# A nanobody against a Phenylobacterium glutathione peroxidase

The starting design is a nanobody (VHH) that sits against a short helix and the neighbouring strands and loops of a glutathione peroxidase from an unclassified Phenylobacterium, possibly just one domain of it. All structures and binding outcomes here are predicted, not measured.

Target: MSEETPPALPDRLSVDPNSPYYDADVLQRNVGVRFKGQDKTNVEEYCVSEGWVRLAVGNSKDRHGNALTMKLQGPVEPYYREG

Starting binder: DVQLQESGGGLVQAGGSLRLSCAASGSILDWKLLGWWRQAPGKEREFVARIESNGIIKLADSVKGRFTISIDSAENTLALQMNRLKPEDTAVYYCFAARLRGYWGQGTQVTVSS

Modelled complex:
């Protein structure tokens, strides 16, 4: 009951509803991700402590209907976007 | 860039109904999370409703039983049906669409007179 404000940003967050790191309460709060100091608009998952992002590769899907993604290592800074 | 456009706002008497629509760039079904937030003057923006890519719907307690969120795939829009409107529903209503990164619409004014 107590969480009418946005939750603290998690260490790891995924857009995949089948992932244990999926969190719709966080996702509804306009999340941005900086990776190596650059805003990335195609992030599908991030992990701060392990230092990686998973990026969508265009609009392509694999044979199972999942977005094609690639995992890149580096410093990750998630934040709630203004607005 | 992503563009979201709300429509359907206006002035309505208490007890009335309005239907809001939100058109987004591209296909509405490609978004991972879609929703509505609202902001009354002098207040923080507050959650109203969301629909997730797996079909799960969440509504704020204050609107349960009165508001319905849906996707209109024929119109390629997100919709919010608002019934039994009260003066406290008066606000600017914002469409929200996200993969991980989210985007807000410009807002549409809903005014409910007593």
């Amino acid at each position: 009951m107590s969480e009418e404000t946005p939750p603290a940003l998690p260490d790891r967050l995924s857009v995949d509803p089948n992932s244990p790191y999926y969190d719709a309460d966080v996702l509804q709060r306009n999340v941005g991700v900086r990776f190596k100091g650059q805003d990335k608009t195609n992030v599908e998952e991030y992990c701060v402590s392990e230092g990686w992002v998973r990026l969508a590769v265009g609009n392509s899907k694999d044979r199972h209907g999942n977005a094609l993604t690639m995992k890149l290592q580096g410093p990750v800074e998630p934040y709630y976007r203004e607005g | 860039d992503v563009q979201l456009q709300e429509s359907g706002g206006g002035l309505v008497q208490a007890g009335g109904s309005l239907r809001l629509s939100c058109a987004a760039s591209g296909s509405i079904l490609d978004w991972k999370l879609l929703g509505w937030w609202r902001q009354a003057p002098g207040k923080e923006r507050e959650f109203v409703a969301r629909i997730e890519s797996n079909g799960i719907i969440k509504l704020a307690d204050s609107v349960k039983g009165r508001f319905t969120i849906s996707i209109d795939s024929a119109e390629n829009t997100l919709a919010l049906q608002m019934n039994r409107l009260k003066p406290e529903d008066t606000a600017v209503y914002y469409c929200f669409a996200a993969r991980l990164r989210g985007y807000w619409g410009q807002g549409t004014q809903v005014t409910v007179s007593s």

Numbering is sequential along each chain and follows no antibody scheme.

The binder's L33, W37, F47 and F96 gather around Q28 in the target helix, while CDR2 residues R50 and K58 form salt bridges with target D25. In CDR3, L100 lies against the target's hydrophobic L13, V15, L27, V31 and V43. Beside it, R101 rests on target T41 and R81, and the G102 backbone hydrogen-bonds to target N30 and R81.

## Round 1

With E52->D + G102->Y, predicted affinity falls sharply. The shorter D52 in CDR2 keeps its hydrogen bond to target Y22 but no longer reaches A24. Y102 contacts target Q28 and N30 but gives up glycine's backbone hydrogen bonds. A bulky ring may displace CDR3, though either mutation could be responsible.

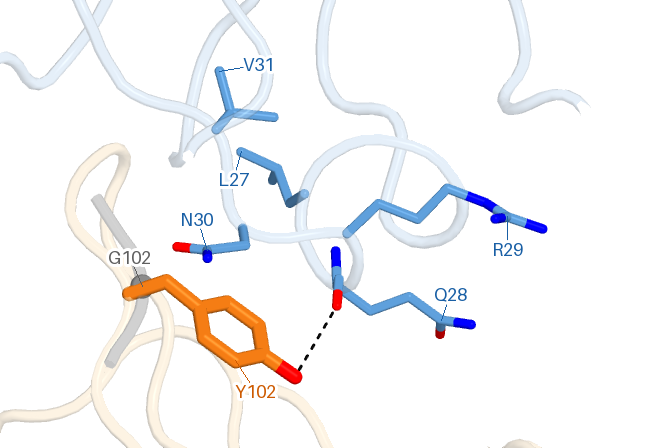
G102->Y beside target Q28, R29 and N30, with the old side chain gray, the new one orange and the target blue. Throughout, dashed lines are the polar contacts of just the one model drawn; only those that persist from model to model count as bonds in the text.

## Round 2

R50->H is predicted to bind worse. Histidine still hydrogen-bonds to target Q28 but loses the D25 salt bridge and the contact with A24. Shorter and mostly neutral, it is probably a poor partner for the helix's acidic side chain.

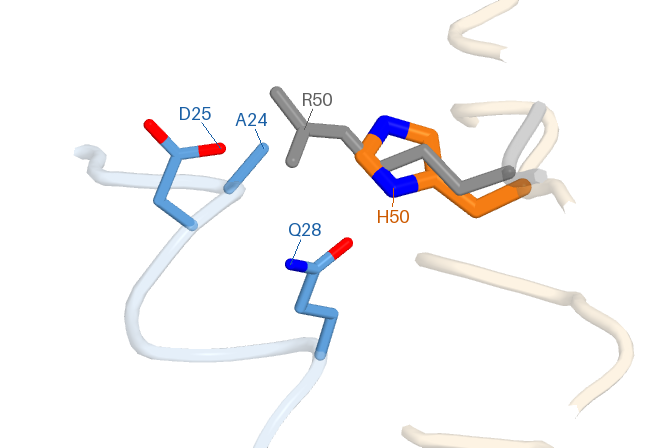
R50->H with target A24, D25 and Q28.

## Round 3

R101->G is inferior by the score. Glycine removes a positive charge near target R81 and makes backbone hydrogen bonds to V31 and R81. However, the packing against target T41 and R81 disappears, as does the bond from binder G102 to N30, suggesting that a side chain here is useful.

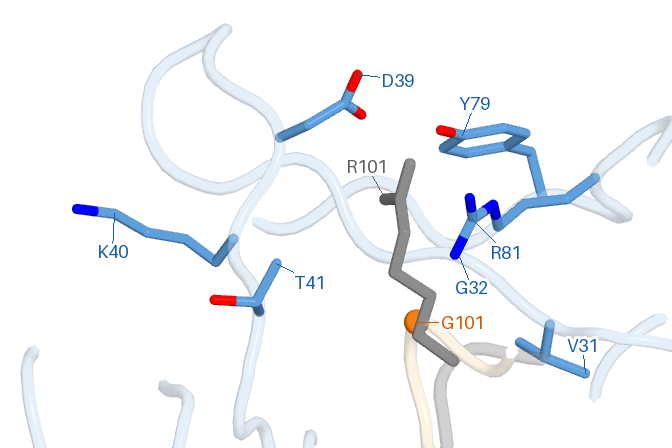
R101->G with target V31, T41 and R81.

## Round 4

K32->Y leaves predicted affinity about level. This CDR1 tyrosine stays on target V15 and adds packing and a hydrogen bond with E44, for no evident benefit. The starting design remains the running best.

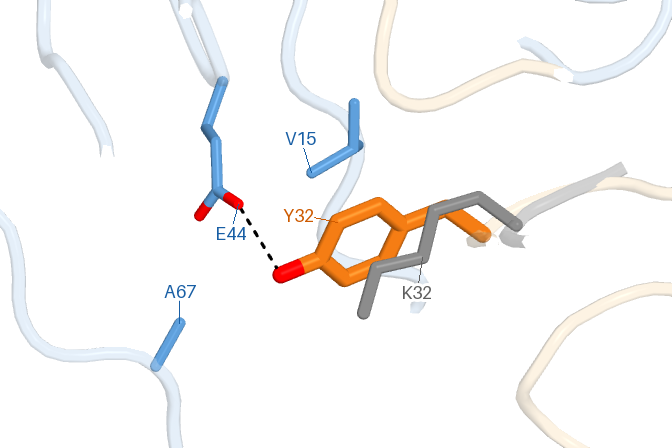
K32->Y with target V15, E44 and A67.

## Round 5

L100->K is predicted to destabilize the complex severely, and no reliable binding mode emerges. Leucine sits among the target's leucines and valines, where burying a charged amine would likely be costly.

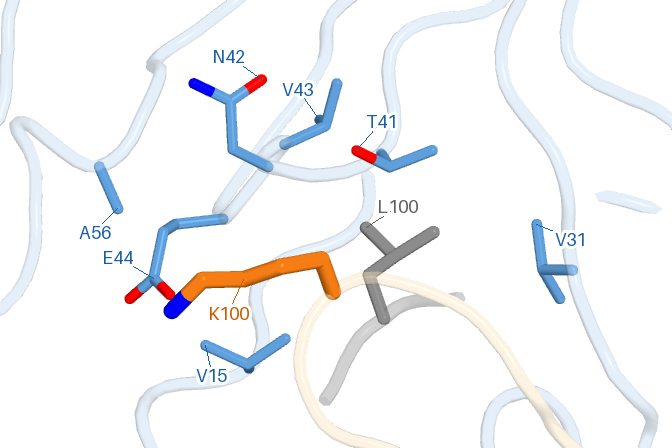
L100->K, laid onto the earlier design's pose, with target V15, V31 and V43.

## Round 6

K32->Y + R101->Y makes little difference to the score. Y32 again reaches target E44. Y101 keeps the packing on target T41 and R81 and replaces the like-charge pairing with a hydrogen bond to R81. That looks favorable, but binder L100 loses contact with V15, and the pair is not kept.

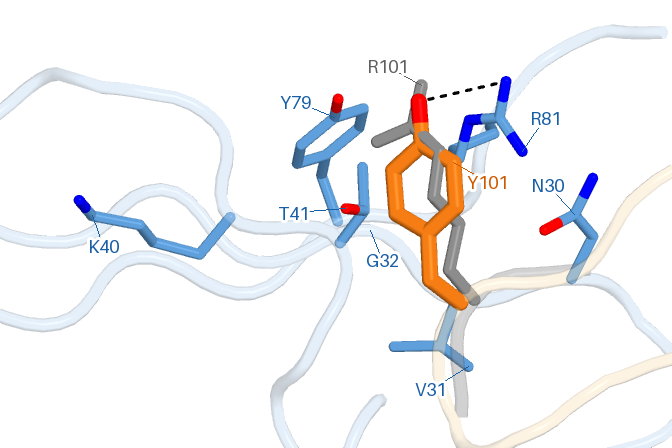
R101->Y with target K40, T41 and R81.

## Round 7

L33->I + K58->R + R99->K is predicted to bind better and becomes the running best. I33 covers target A24, L27 and Q28 as leucine did, and R58 preserves the salt bridge to D25. K99 in CDR3 remains peripheral, grazing target V15, L27 and now E44. Binder R50 gains packing against Q28. These small shifts do not single out a cause.

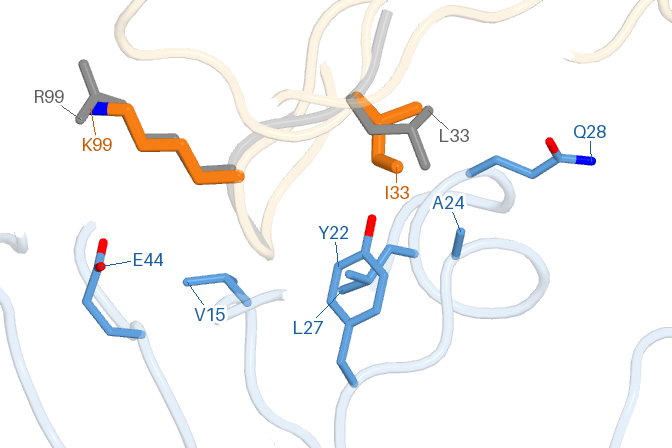
L33->I and R99->K with target V15, A24, L27, Q28 and E44.

## Round 8

The reversal R58->K leaves predicted binding essentially unchanged. Either basic residue pairs with target D25, so this position probably contributed little to the previous gain. R58 stays.

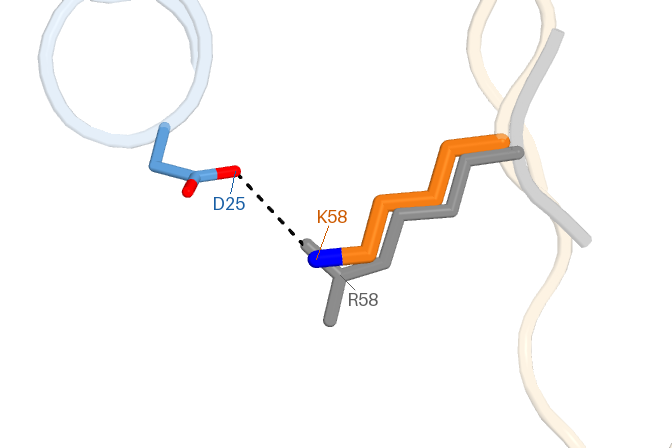
R58->K with target D25.

## Round 9

With K99->R + R101->Y, predicted affinity rises, and both mutations are carried forward. The restored R99 now forms a salt bridge with target E44, despite lying near the positive K61. Y101 rests on target T41 and hydrogen-bonds to R81, relieving the like-charge pairing. Both are plausible contributors, although Y101 brought no net gain in round 6.

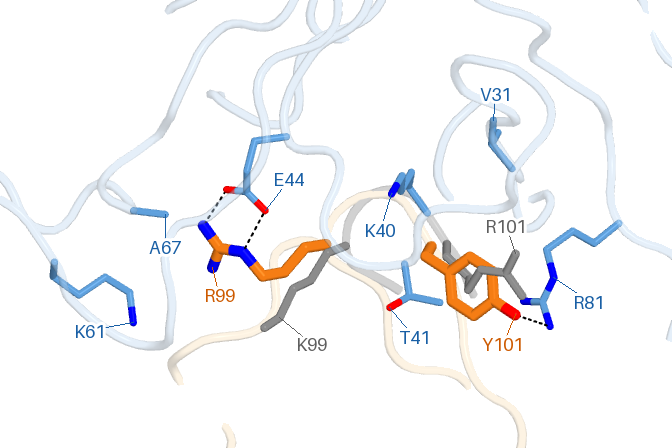
R101->Y and K99->R with target T41, E44, K61 and R81.

## Round 10

R50->F + Y103->H is far inferior by the score. Phenylalanine keeps the packing on target A24 and Q28 but cannot supply the D25 salt bridge or the Q28 hydrogen bond. In CDR3, H103 loses tyrosine's faint contact with target T41. The missing salt bridge echoes round 2, but the two effects cannot be separated.

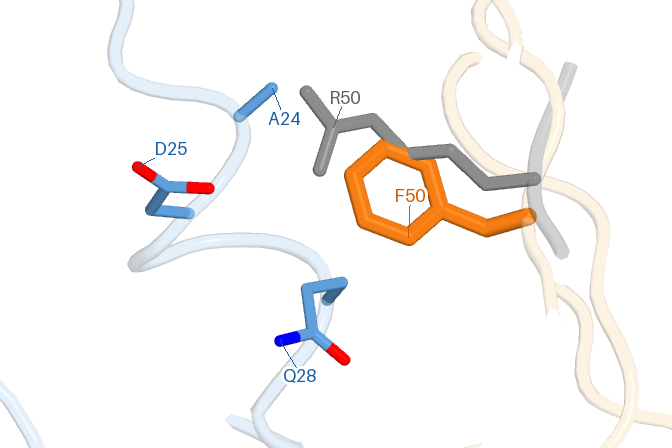
R50->F with target A24, D25 and Q28.

## Round 11

S53->N + R99->M + Y103->F is predicted to bind much worse. Neutral M99 forfeits the salt bridge to target E44. N53 in CDR2 loses serine's light touch on target P17, and F103 brushes N30 instead of T41. The salt bridge is the most visible loss, though it may not be the whole cause.

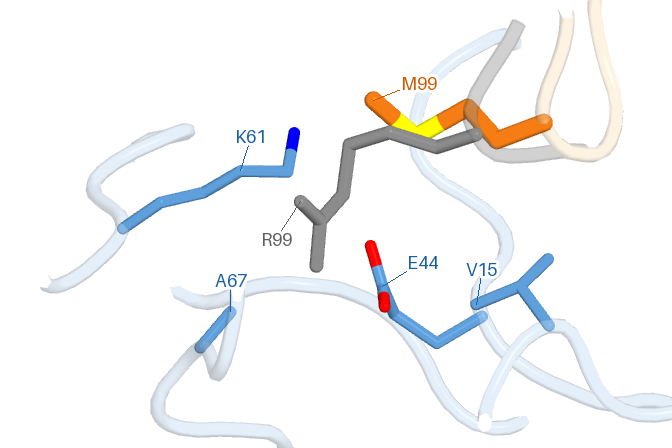
R99->M with target V15, E44 and K61.

## Round 12

L100->V + G102->D is predicted to destabilize the complex greatly, leaving no dependable pose. Valine may be too short to fill the target's hydrophobic patch. Aspartate adds bulk and charge where glycine's backbone meets target N30 and R81. Either could be enough.

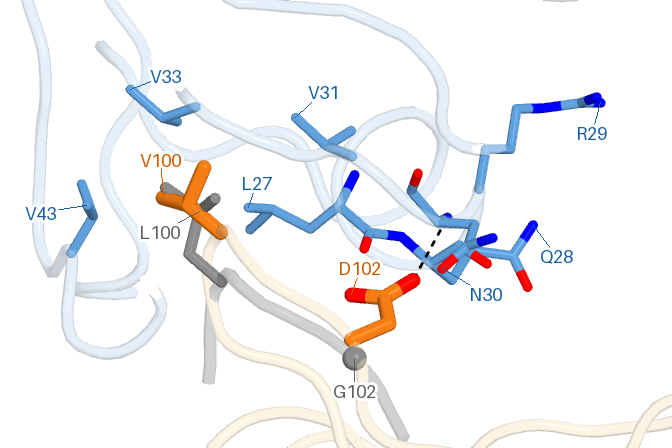
L100->V and G102->D with target L27, N30, V31 and V43.

## Round 13

Under R50->E, predicted affinity falls steeply, and the binder has no convincing placement. The mutation puts an acid where arginine paired with target D25, presumably turning attraction into repulsion.

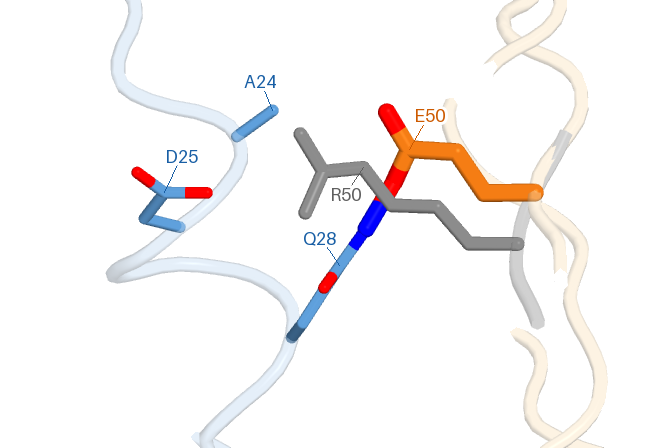
R50->E with target A24, D25 and Q28.

## Round 14

K32->R is predicted to stabilize the complex and joins the running best. Lysine only rested on target V15. Arginine packs against V15, P17 and G65, and hydrogen-bonds to N66 and the backbone of V15, H64 and G65. Binder R99 also gains a bond to the G65 backbone. The charge is unchanged, so the benefit likely comes from the guanidinium group, whose spread of donors can link neighbouring target loops.

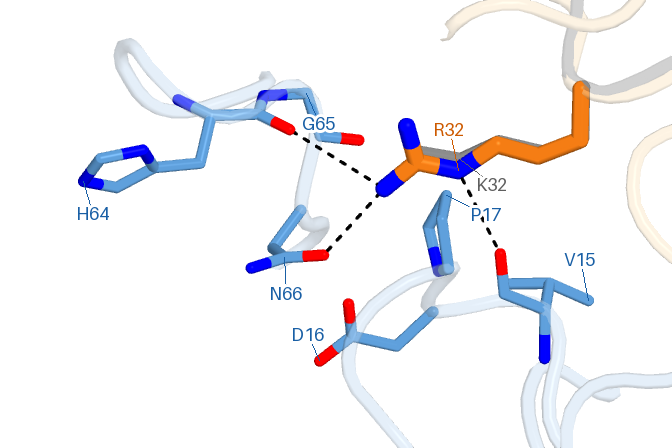
K32->R with target V15, P17, H64, G65 and N66.

## Round 15

Y103->D is predicted to bind far worse. Tyrosine only skims target T41, and aspartate only skims N30, so direct contacts do not explain the drop. Binder R32, R50 and R99 each lose some packing, which hints that Y103 supports the shape of CDR3 or the binder's overall seating.

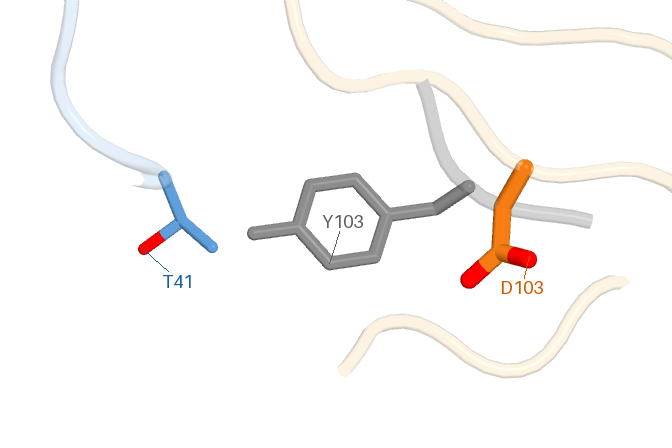
Y103->D with target T41.

## Round 16

R32->F + R50->Y + R99->Y is greatly inferior by the score and yields no trustworthy pose. The aromatic rings replace arginines that bond to the target loop around G65 and pair with D25 and E44. Losing those polar links is a likely cause, but each mutation's share is unknown.

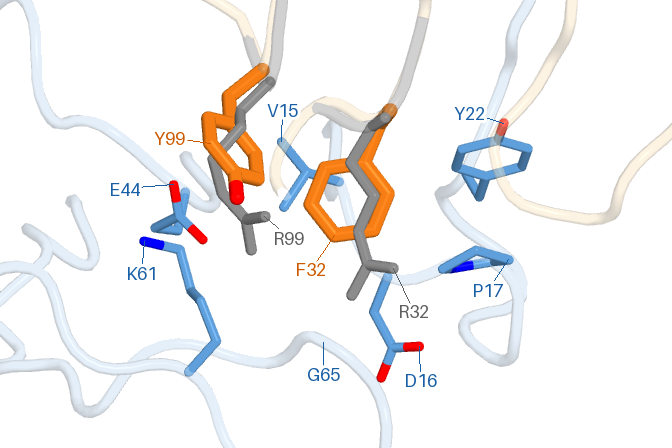
R32->F and R99->Y, laid onto the earlier design's pose, with target V15, P17, E44 and G65.

## Round 17

With R58->F + L100->V + Y101->K, predicted affinity falls heavily, and the model finds no settled arrangement. F58 cannot form a salt bridge with target D25, V100 offers less to the hydrophobic patch, and K101 returns a positive charge to the vicinity of target R81. Any of these could contribute.

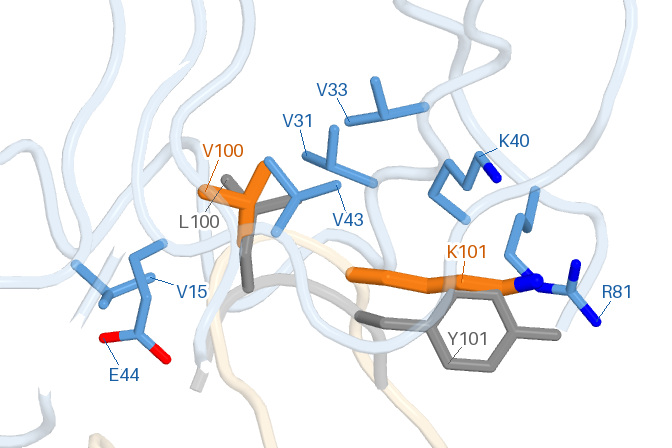
L100->V and Y101->K with target V15, V31, V43 and R81.

## Round 18

Y101->M + G102->A + Y103->A is predicted to bind much worse. M101 keeps the packing on target T41 and R81 but lacks tyrosine's hydrogen bond. A102 retains the backbone bonds to target N30 and R81, while A103 makes no lasting contact. Farther away, binder R32 loses its hold on target H64, G65 and N66, suggesting a shift that no single mutation can be blamed for.

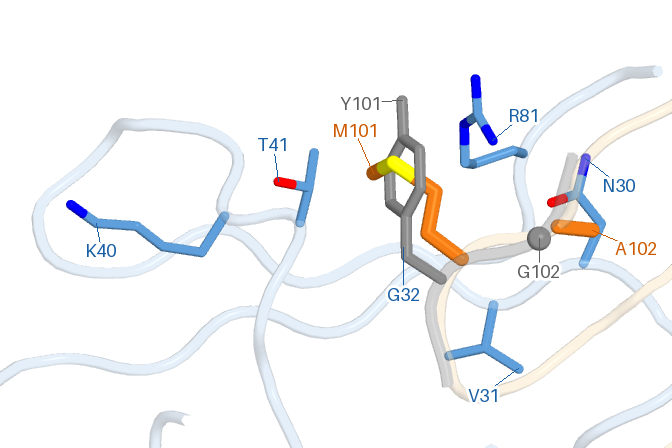
Y101->M and G102->A with target N30, T41 and R81.

## The final design

The best design overall comes from round 14 and carries K32->R + L33->I + K58->R + R101->Y. It is predicted to bind far better than the start, with a confidently modelled interface.

Final binder: DVQLQESGGGLVQAGGSLRLSCAASGSILDWRILGWWRQAPGKEREFVARIESNGIIRLADSVKGRFTISIDSAENTLALQMNRLKPEDTAVYYCFAARLYGYWGQGTQVTVSS

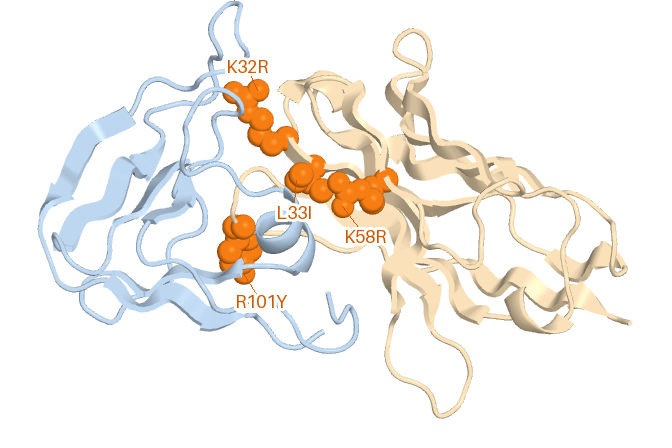
The final complex, with the target pale blue, the binder pale orange and side chains that differ from the start as orange spheres.

## What this target wants

The predictions favor a hydrophobic anchor surrounded by well-placed polar groups. Binder position 100 suits leucine, lying against target L13, V15, L27, V31 and V43. Lysine there is strongly disfavored, and valine fares badly in both combinations tried. Binder I33, W37, F47 and F96 provide the packing around target Q28.

Target D25 calls for positive partners: arginine at binder position 50 and either arginine or lysine at 58. Arginine is also favored at binder 32, where it bonds to the target loops around V15 and G65, and it suits 99 when it can reach target E44. At binder 101, tyrosine offers packing on target T41 and a hydrogen bond to R81, although its benefit is never isolated.

The predictions argue against neutralizing or reversing the charge at binder 50, or stripping the side chain from 101. They also favor keeping binder G102 and Y103. Every variant that changes either scores far worse, though only Y103->D is tested alone, and it shows that a residue with almost no target contact can still matter to predicted binding.